The target was NrdR, a transcriptional repressor from a Gammaproteobacteria bacterium. Its binding site was a largely helical, hydrophobic surface with an adjoining loop and charged residues around the edge.

Target sequence: MRCPYCGHAVTSVIDSRLSQESNTIRRRRECESCKRRFTTLESADLSFPRVIKSDKSTESFSKDKIKNGVELSLEKRQISYDDLEETLNSIYNQCLSFSDKDIPSSEIGKIVMAELLKLDHVAYLRFASVYLNFDDMASFRNVIKVLEKDLSPEMKKKQINLLDDEDG

The starting design was an 84-residue minibinder: GNPTPLQLARRLVRALERDKRRFPERFEALKRASNAYKAAMTPEAKRAFLRFLEAEAREARRNGPEEAGPLVLFRTLLQILAGQ

Predicted structure:
Amino acid sequence: MRCPYCGHAVTSVIDSRLSQESNTIRRRRECESCKRRFTTLESADLSFPRVIKSDKSTESFSKDKIKNGVELSLEKRQISYDDLEETLNSIYNQCLSFSDKDIPSSEIGKIVMAELLKLDHVAYLRFASVYLNFDDMASFRNVIKVLEKDLSPEMKKKQINLLDDEDG
Amino acid sequence: GNPTPLQLARRLVRALERDKRRFPERFEALKRASNAYKAAMTPEAKRAFLRFLEAEAREARRNGPEEAGPLVLFRTLLQILAGQ
């Protein structure tokens, strides 16, 4: 690695340490010419897939868009910062593990909904309602079905009466 | 009794599927308005979307009280969920 001070081509690593907090490797380097020392940080260069929208257009993967959608769904909910960060990191990791260079926006939505279902049922329904896909109503029908199955026996009894009115 | 958020969601899905068949131009207008809201995701965009739903529901009611169904259901569901 080139020295940032004098431009000499060769610097030597004199110490390396794993930074547990940021999951990076800190390296202390010394220039073989000017003897100045400096620190470098080494981290993974993660390449997220591009997003394919329903109209076949592509866009860059946006962590911020996902984070904003998740946070909006959790507004006024009592969810810890640690649980939120764990949820976001799980979503990002599943998107990174997608086998193709391109991920359908519908797959991102499925990943987000699966994580929100584990985290908060109100947020799950909020997300599904706001991000409703008018071309694929089946996903929203599945949201309703999943929440009906997760109800406690007491809530199921109350809800059965209301559902009978609809089915009649 | 008052409908639950899940009951409203079920009614909304059925009403939207019917609207897609019966009023395809209105359905596409609703889809465009919803996509505009999703793209911006600001308090201003949310208010604009709710105003769109209210205006379209009012116009549909002039043709018959049952014609506003999905627009009223959508607005009601979003408002109830925002209060949770």

The binder's first helix lay against target Met137, Phe140, Ile144 and Leu147, while its second followed the stretch from target Val130 to Asp135. All structures and effects on binding were computed, and none was measured.

## Mutant 1: L30D, Q84W

For L30D with Q84W, the predicted consequence was much worse binding than the starting design's. Binder Leu30 had rested against target Phe134, and the terminal Gln84 had touched target Val122 and hydrogen-bonded through its backbone to Arg77. The mutant could not be placed reliably. A carboxylate beside an aromatic ring was a plausible cause, although the bulky tryptophan may have contributed.

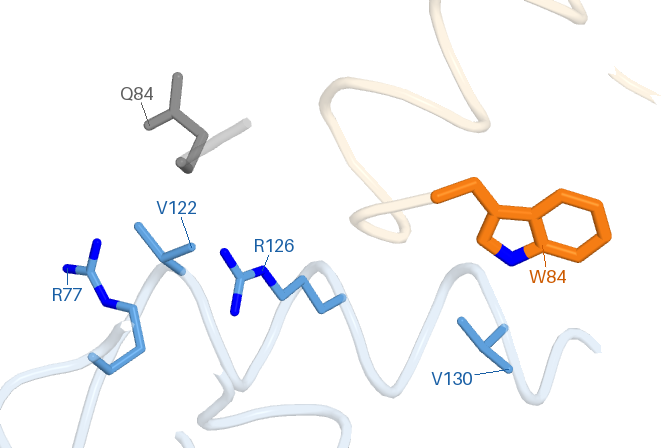
Q84W overlaid on the earlier pose, with the old side chain gray, the new one orange, and target Arg77, Val122, Arg126 and Val130 blue. Each close-up shows one of several predicted models, with close polar atoms joined by dashes; the text counts only contacts that most of the models share.

## Mutant 2: T4M, K31V, K38M

Here T4M, K31V and K38M sharply lowered predicted binding, leaving no dependable complex. Binder Thr4 had only grazed the target, but Lys31 had formed a salt bridge with target Asp135, and Lys38 a hydrogen bond to the backbone of target Leu132. Neither hydrophobic replacement could supply those bonds, which probably mattered.

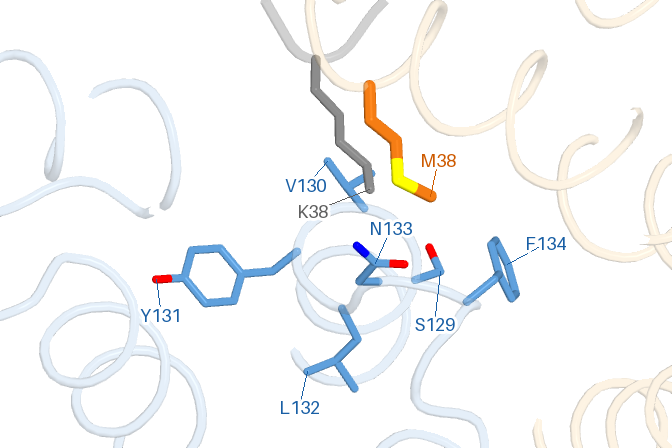
K38M beside the target stretch from Ser129 to Phe134.

## Mutant 3: L6V, P70A

L6V and P70A strengthened predicted binding to the target, and both were carried forward. In the first helix, binder Leu6 had contacted target Ile144 and Leu147, whereas the shorter valine met Leu147 and Glu148. Binder position 70 made no lasting contact either way, though replacing proline may have steadied the fourth helix. The contacts did not reveal which mutation helped.

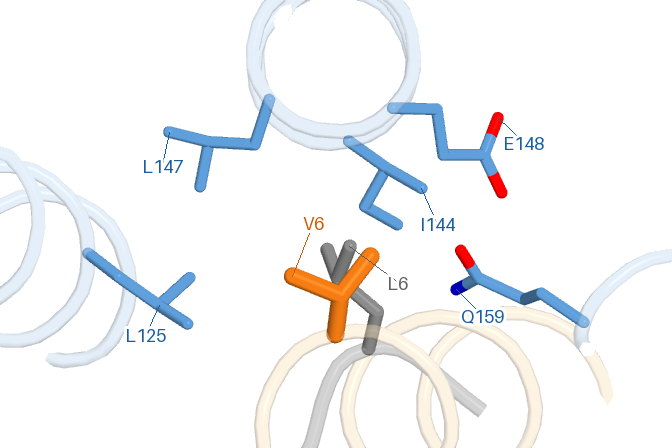
L6V with target Ile144, Leu147 and Glu148.

## Mutant 4: Q7S, F27Y

With Q7S and F27Y, predicted binding stayed about level with the best design so far, and neither was kept. Binder position 7 remained off the interface. In the second helix, Tyr27 preserved the ring contact with target Phe134 and added a hydrogen bond to its backbone, without evident net benefit.

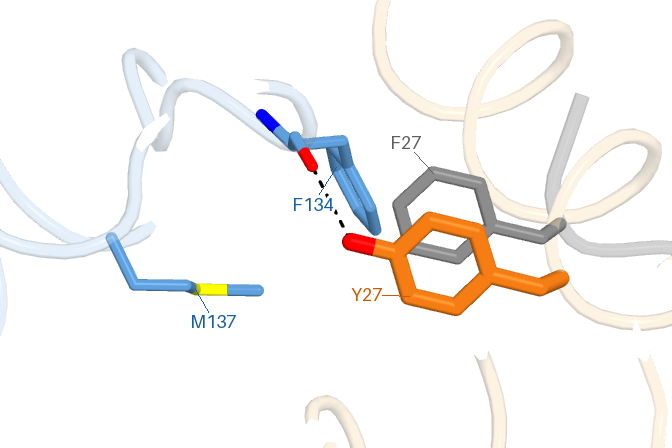
F27Y beside target Phe134 and Met137.

## Mutant 5: Q7N, K38Y, F74T

For the Q7N, K38Y and F74T mutant, the interface was predicted to bind far worse, and its arrangement was uncertain. Binder Lys38 had lain against target Tyr131, and binder Phe74 against target Ser129. Losing the flexible, charged lysine or the large fourth-helix ring seemed more consequential than changing the noncontacting Gln7.

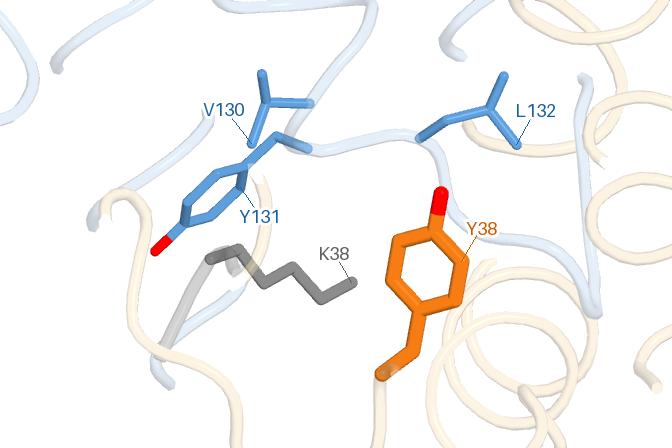
K38Y superimposed on the earlier pose near target Val130, Tyr131 and Leu132.

## Mutant 6: K31W, P43L

The computed consequence of K31W and P43L was a steep fall in binding. Binder Trp31 spread across target Asn133, Phe134 and Asp135 but gave up lysine's salt bridge to Asp135. Binder position 43 still only brushed target Leu72. Broader contact apparently did not make up for the missing charge pair, though P43L could have shared the blame.

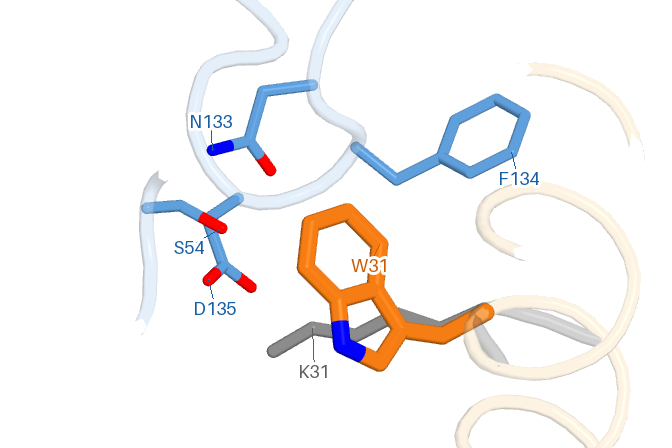
K31W with target Asn133, Phe134 and Asp135.

## Mutant 7: V6L, M41W

Here V6L and M41W kept modelled binding roughly steady and were not retained. Restoring binder Leu6 recovered contact with target Ile144. In the binder's loop, Trp41 kept methionine's contacts with target Gly69 and Phe127 and also reached Val130. The extra bulk seemed to fit without offering an advantage.

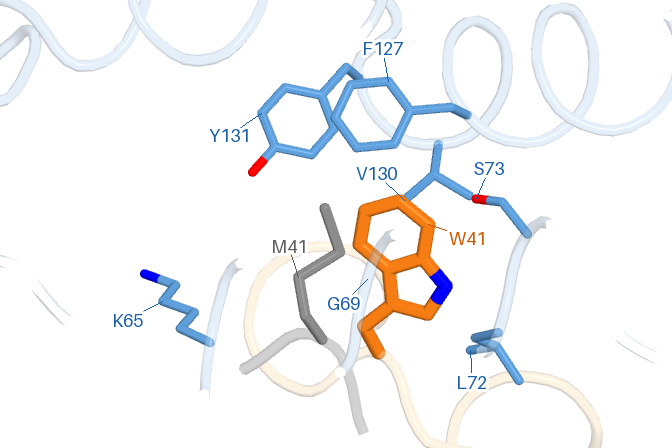
M41W among target Gly69, Leu72, Phe127 and Val130.

## Mutant 8: K38R, P43R

K38R and P43R strengthened computed binding, giving a new best design so far. Where binder Lys38 had touched target Tyr131, arginine also reached Val130 and hydrogen-bonded to the Leu132 backbone. In the third helix, Arg43 replaced a glancing contact with a salt bridge to target Glu75, as binder Lys46 lost its own. Arginine's reach and multiple hydrogen-bond donors could have helped at either position.

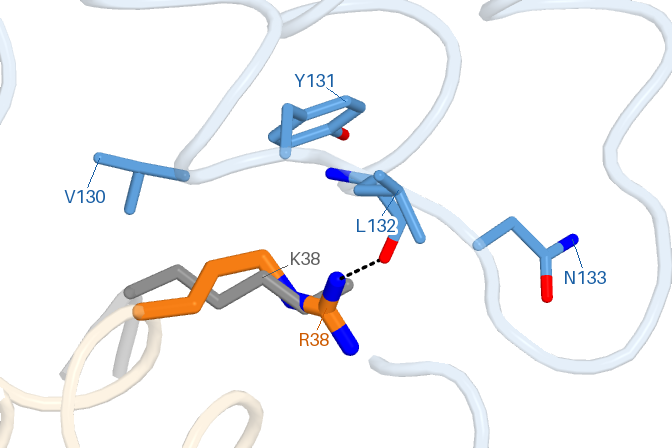
K38R alongside target Val130, Tyr131, Leu132 and Asn133.

## Mutant 9: A9M, F27Y

With A9M and F27Y, predicted binding went down. Binder Met9 kept alanine's contacts with target Phe140 and Ile144 and added Ser129, while binder Leu16 lost touch with target Leu132. Tyr27 again bonded to the target's Phe134 backbone. Since F27Y had been tolerated in mutant 4, crowding by methionine was the likelier explanation.

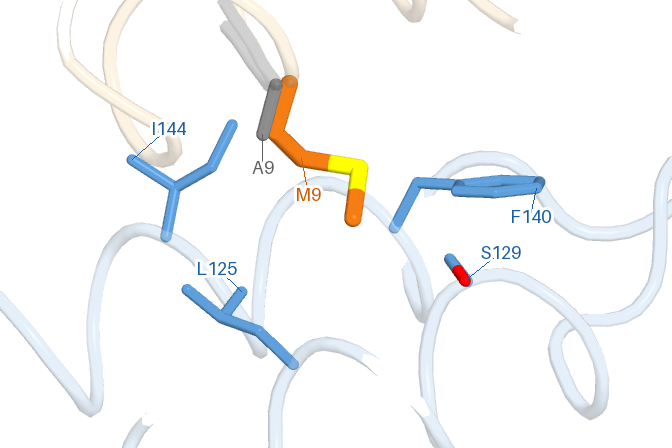
A9M among target Leu125, Ser129, Phe140 and Ile144.

## Mutant 10: T4W, Q7Y, K31F

For the T4W, Q7Y and K31F mutant, the modelled interface bound far worse. Binder Trp4 found no steady partner, and Tyr7 reached target Leu163. Binder Phe31 stayed against target Phe134 but lacked the Asp135 salt bridge. The binder also shifted, losing contacts to target Leu132, Phe134 and Phe140 from other residues. This again suggested a role for Lys31, without isolating it.

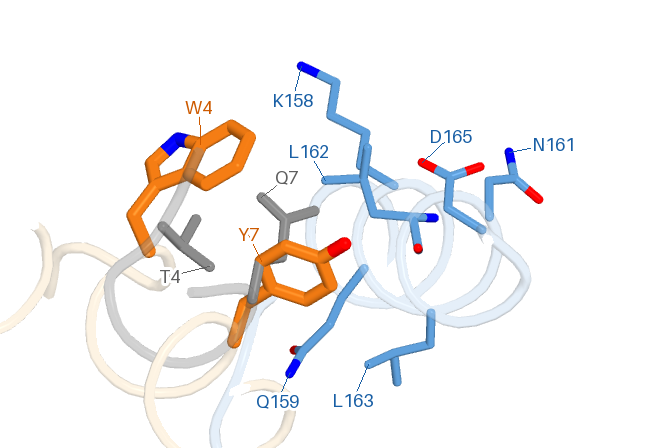
Q7Y and T4W with target Gln159, Leu162 and Leu163.

## Mutant 11: V6K, R38F

For V6K with R38F, the expected consequence was much poorer binding, and no trustworthy arrangement emerged. Lysine put a charge where binder Val6 had met target Leu147 and Glu148. Phenylalanine could not reproduce binder Arg38's hydrogen bond to the target backbone. Either mismatch might have been responsible.

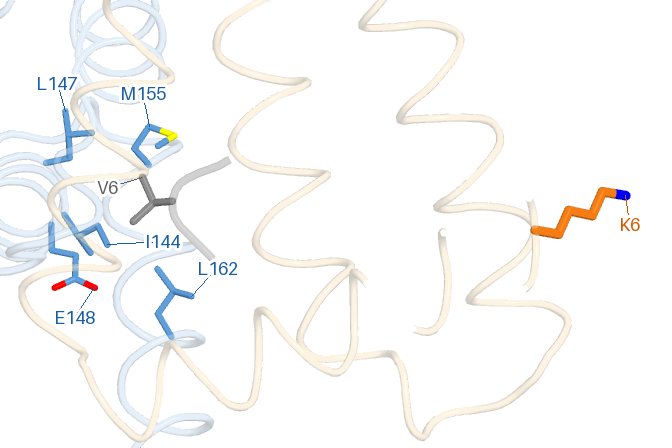
V6K placed on the earlier pose near target Ile144, Leu147 and Glu148.

## Mutant 12: R10M, F27I

Here R10M and F27I greatly lowered computed binding, leaving the binder's placement unresolved. Binder Arg10 had paired with target Glu148, and binder Phe27 had leaned on target Phe134. Removing a salt bridge and an aromatic pairing together may have loosened both of the first two helices.

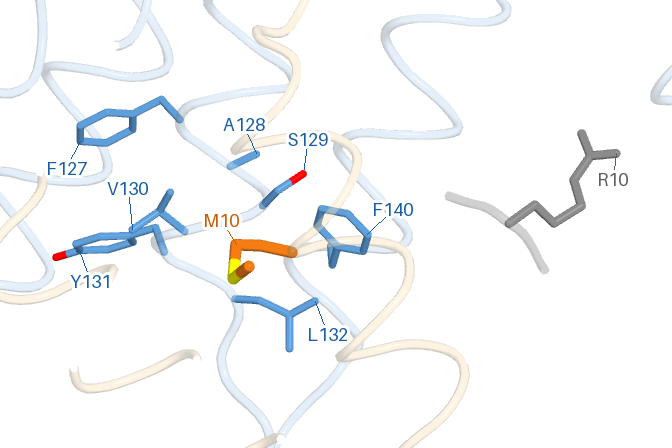
R10M overlaid on the earlier pose, with target Phe127 through Leu132 and Phe140.

## Mutant 13: R10S, E17L, L81Q

R10S, E17L and L81Q severely weakened predicted binding to the target, with no credible complex to inspect. Binder Arg10 and Glu17 had formed salt bridges with target Glu148 and Arg141, respectively. In the fourth helix, Leu81 had nestled against target Leu125 and Arg126. Lost charges and a polar replacement for leucine were both possible causes.

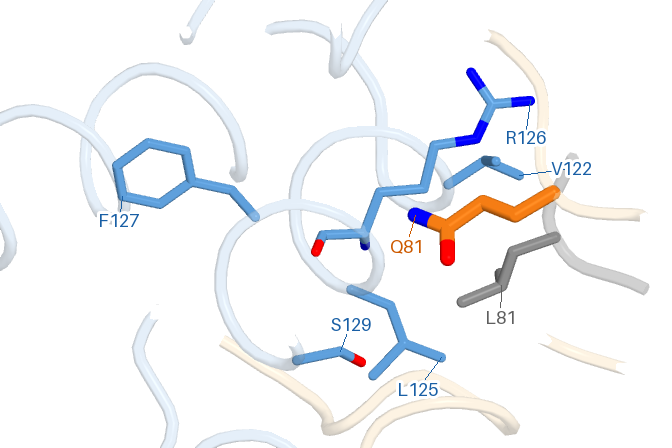
L81Q set on the earlier pose near target Val122, Leu125 and Arg126.

## Mutant 14: V6A, S34Q, A82Q

With V6A, S34Q and A82Q, predicted binding went up, and all three were kept. Binder Ser34 had simply touched target Phe134. The longer glutamine lay against target Val130 and Phe134 and hydrogen-bonded to the backbones of Ser129, Val130, Leu132 and Phe134.

Binder Ala6 kept target Leu147 but lost Glu148, and its neighbour Pro5 gained target His121, Val122 and Leu147. Binder Ala9 left target Phe140 and Ile144, while position 82 stayed peripheral. An amide matched to exposed backbone was an attractive explanation, but the resettled first helix could also have contributed.

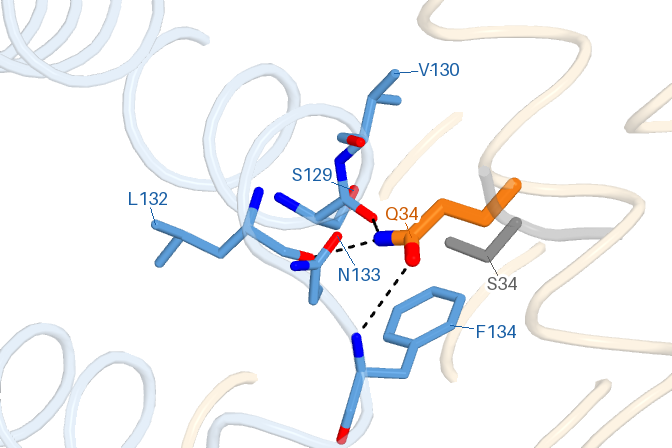
S34Q with target Ser129, Val130, Leu132 and Phe134.

## Mutant 15: E17Q, Q34K

For the E17Q and Q34K mutant, the interface was predicted to bind about as well, so the best design so far stood. Binder Gln17 stayed against target Met137 but lost the Arg141 salt bridge. Binder Lys34 retained hydrogen bonds to the backbones of target Val130 and Leu132. A new salt bridge from binder Lys20 to target Asp135 may have offset the losses.

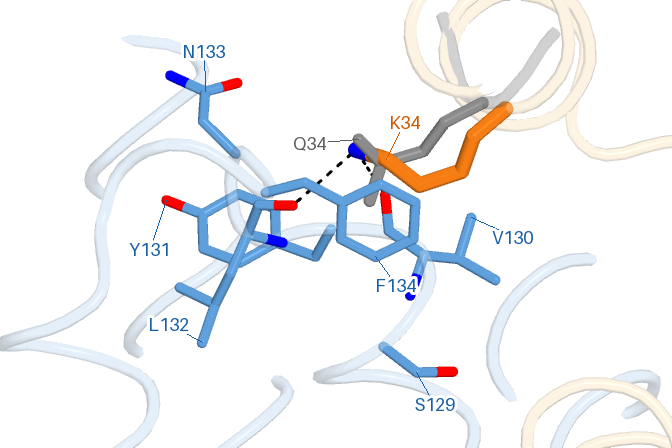
Q34K beside the target segment from Ser129 to Phe134.

## Mutant 16: L16K, E17Y

The modelled consequence of L16K and E17Y was far weaker binding, without a reliable bound structure. Binder Leu16 had sat against target Phe134 and Met137, an oily setting probably ill suited to lysine. Tyrosine removed the salt bridge to target Arg141, but mutant 15 had tolerated that loss, making the lysine or tyrosine's bulk more suspect.

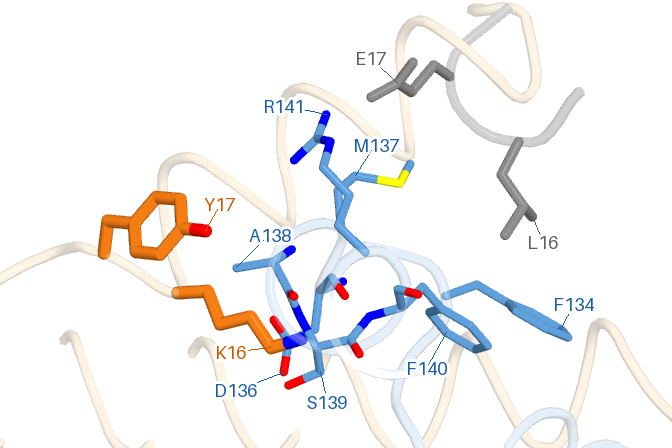
L16K and E17Y superimposed on the earlier pose near target Phe134, Met137 and Arg141.

## Mutant 17: A6G, R10F, A40L

Here A6G, R10F and A40L lowered expected binding drastically, and no convincing complex resulted. Binder Ala6 had contacted target Leu147, and binder Ala40 had skimmed target Lys65. Binder Arg10 had rested on target Ile144 while pairing with Glu148. Losing that pair, loosening the helix with glycine or adding leucine's bulk could each have hurt.

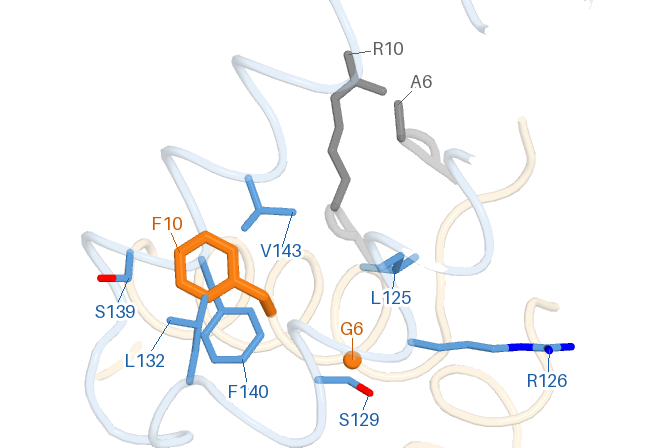
R10F and A6G overlaid on the earlier pose, with target Leu125, Ser129, Phe140 and Val143.

## The resulting design and the target's preferences

Mutant 14 was the best overall, with far better predicted binding than the start and a confidently modelled interface. It carried L6A, S34Q, K38R, P43R, P70A and A82Q.

Final sequence: GNPTPAQLARRLVRALERDKRRFPERFEALKRAQNAYRAAMTREAKRAFLRFLEAEAREARRNGPEEAGALVLFRTLLQILQGQ

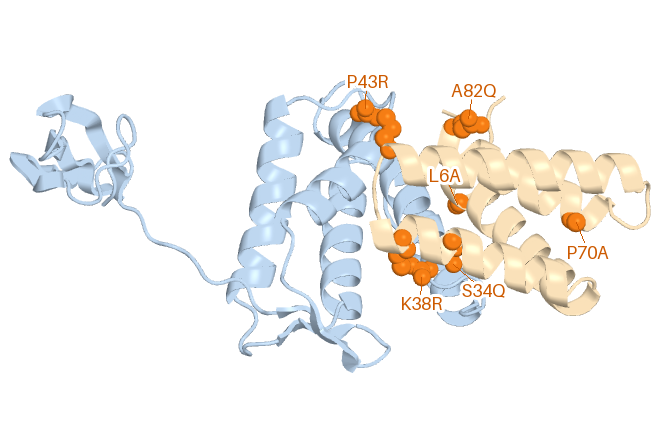
The final complex, with the target pale blue, the binder pale orange and side chains changed from the start as orange spheres.

The predictions favored a hydrophobic cradle for target Phe134, supplied by binder Leu16, Phe27, Leu30, Phe49 and Leu77. Beside it, they favored long hydrogen-bond donors facing the target backbone: glutamine or perhaps lysine at binder position 34, and arginine at 38. Small residues suited binder positions 6 and 9, while Leu12 and Val13 covered target Phe140.

Positive side chains were favored opposite the target's acids, with binder Arg10 meeting Glu148 and binder Lys31 meeting Asp135. In the final model, binder Lys46 paired with target Glu75, and binder Arg43 lay against target Leu72. The salt bridge from binder Glu17 appeared more dispensable.

The predictions disfavored mutants that put charge at binder positions 6, 16 or 30, or removed it from 10, 31 or 38, and larger hydrophobic residues brought no evident gain. Because mutations always came in groups, each of these positional preferences remained an inference.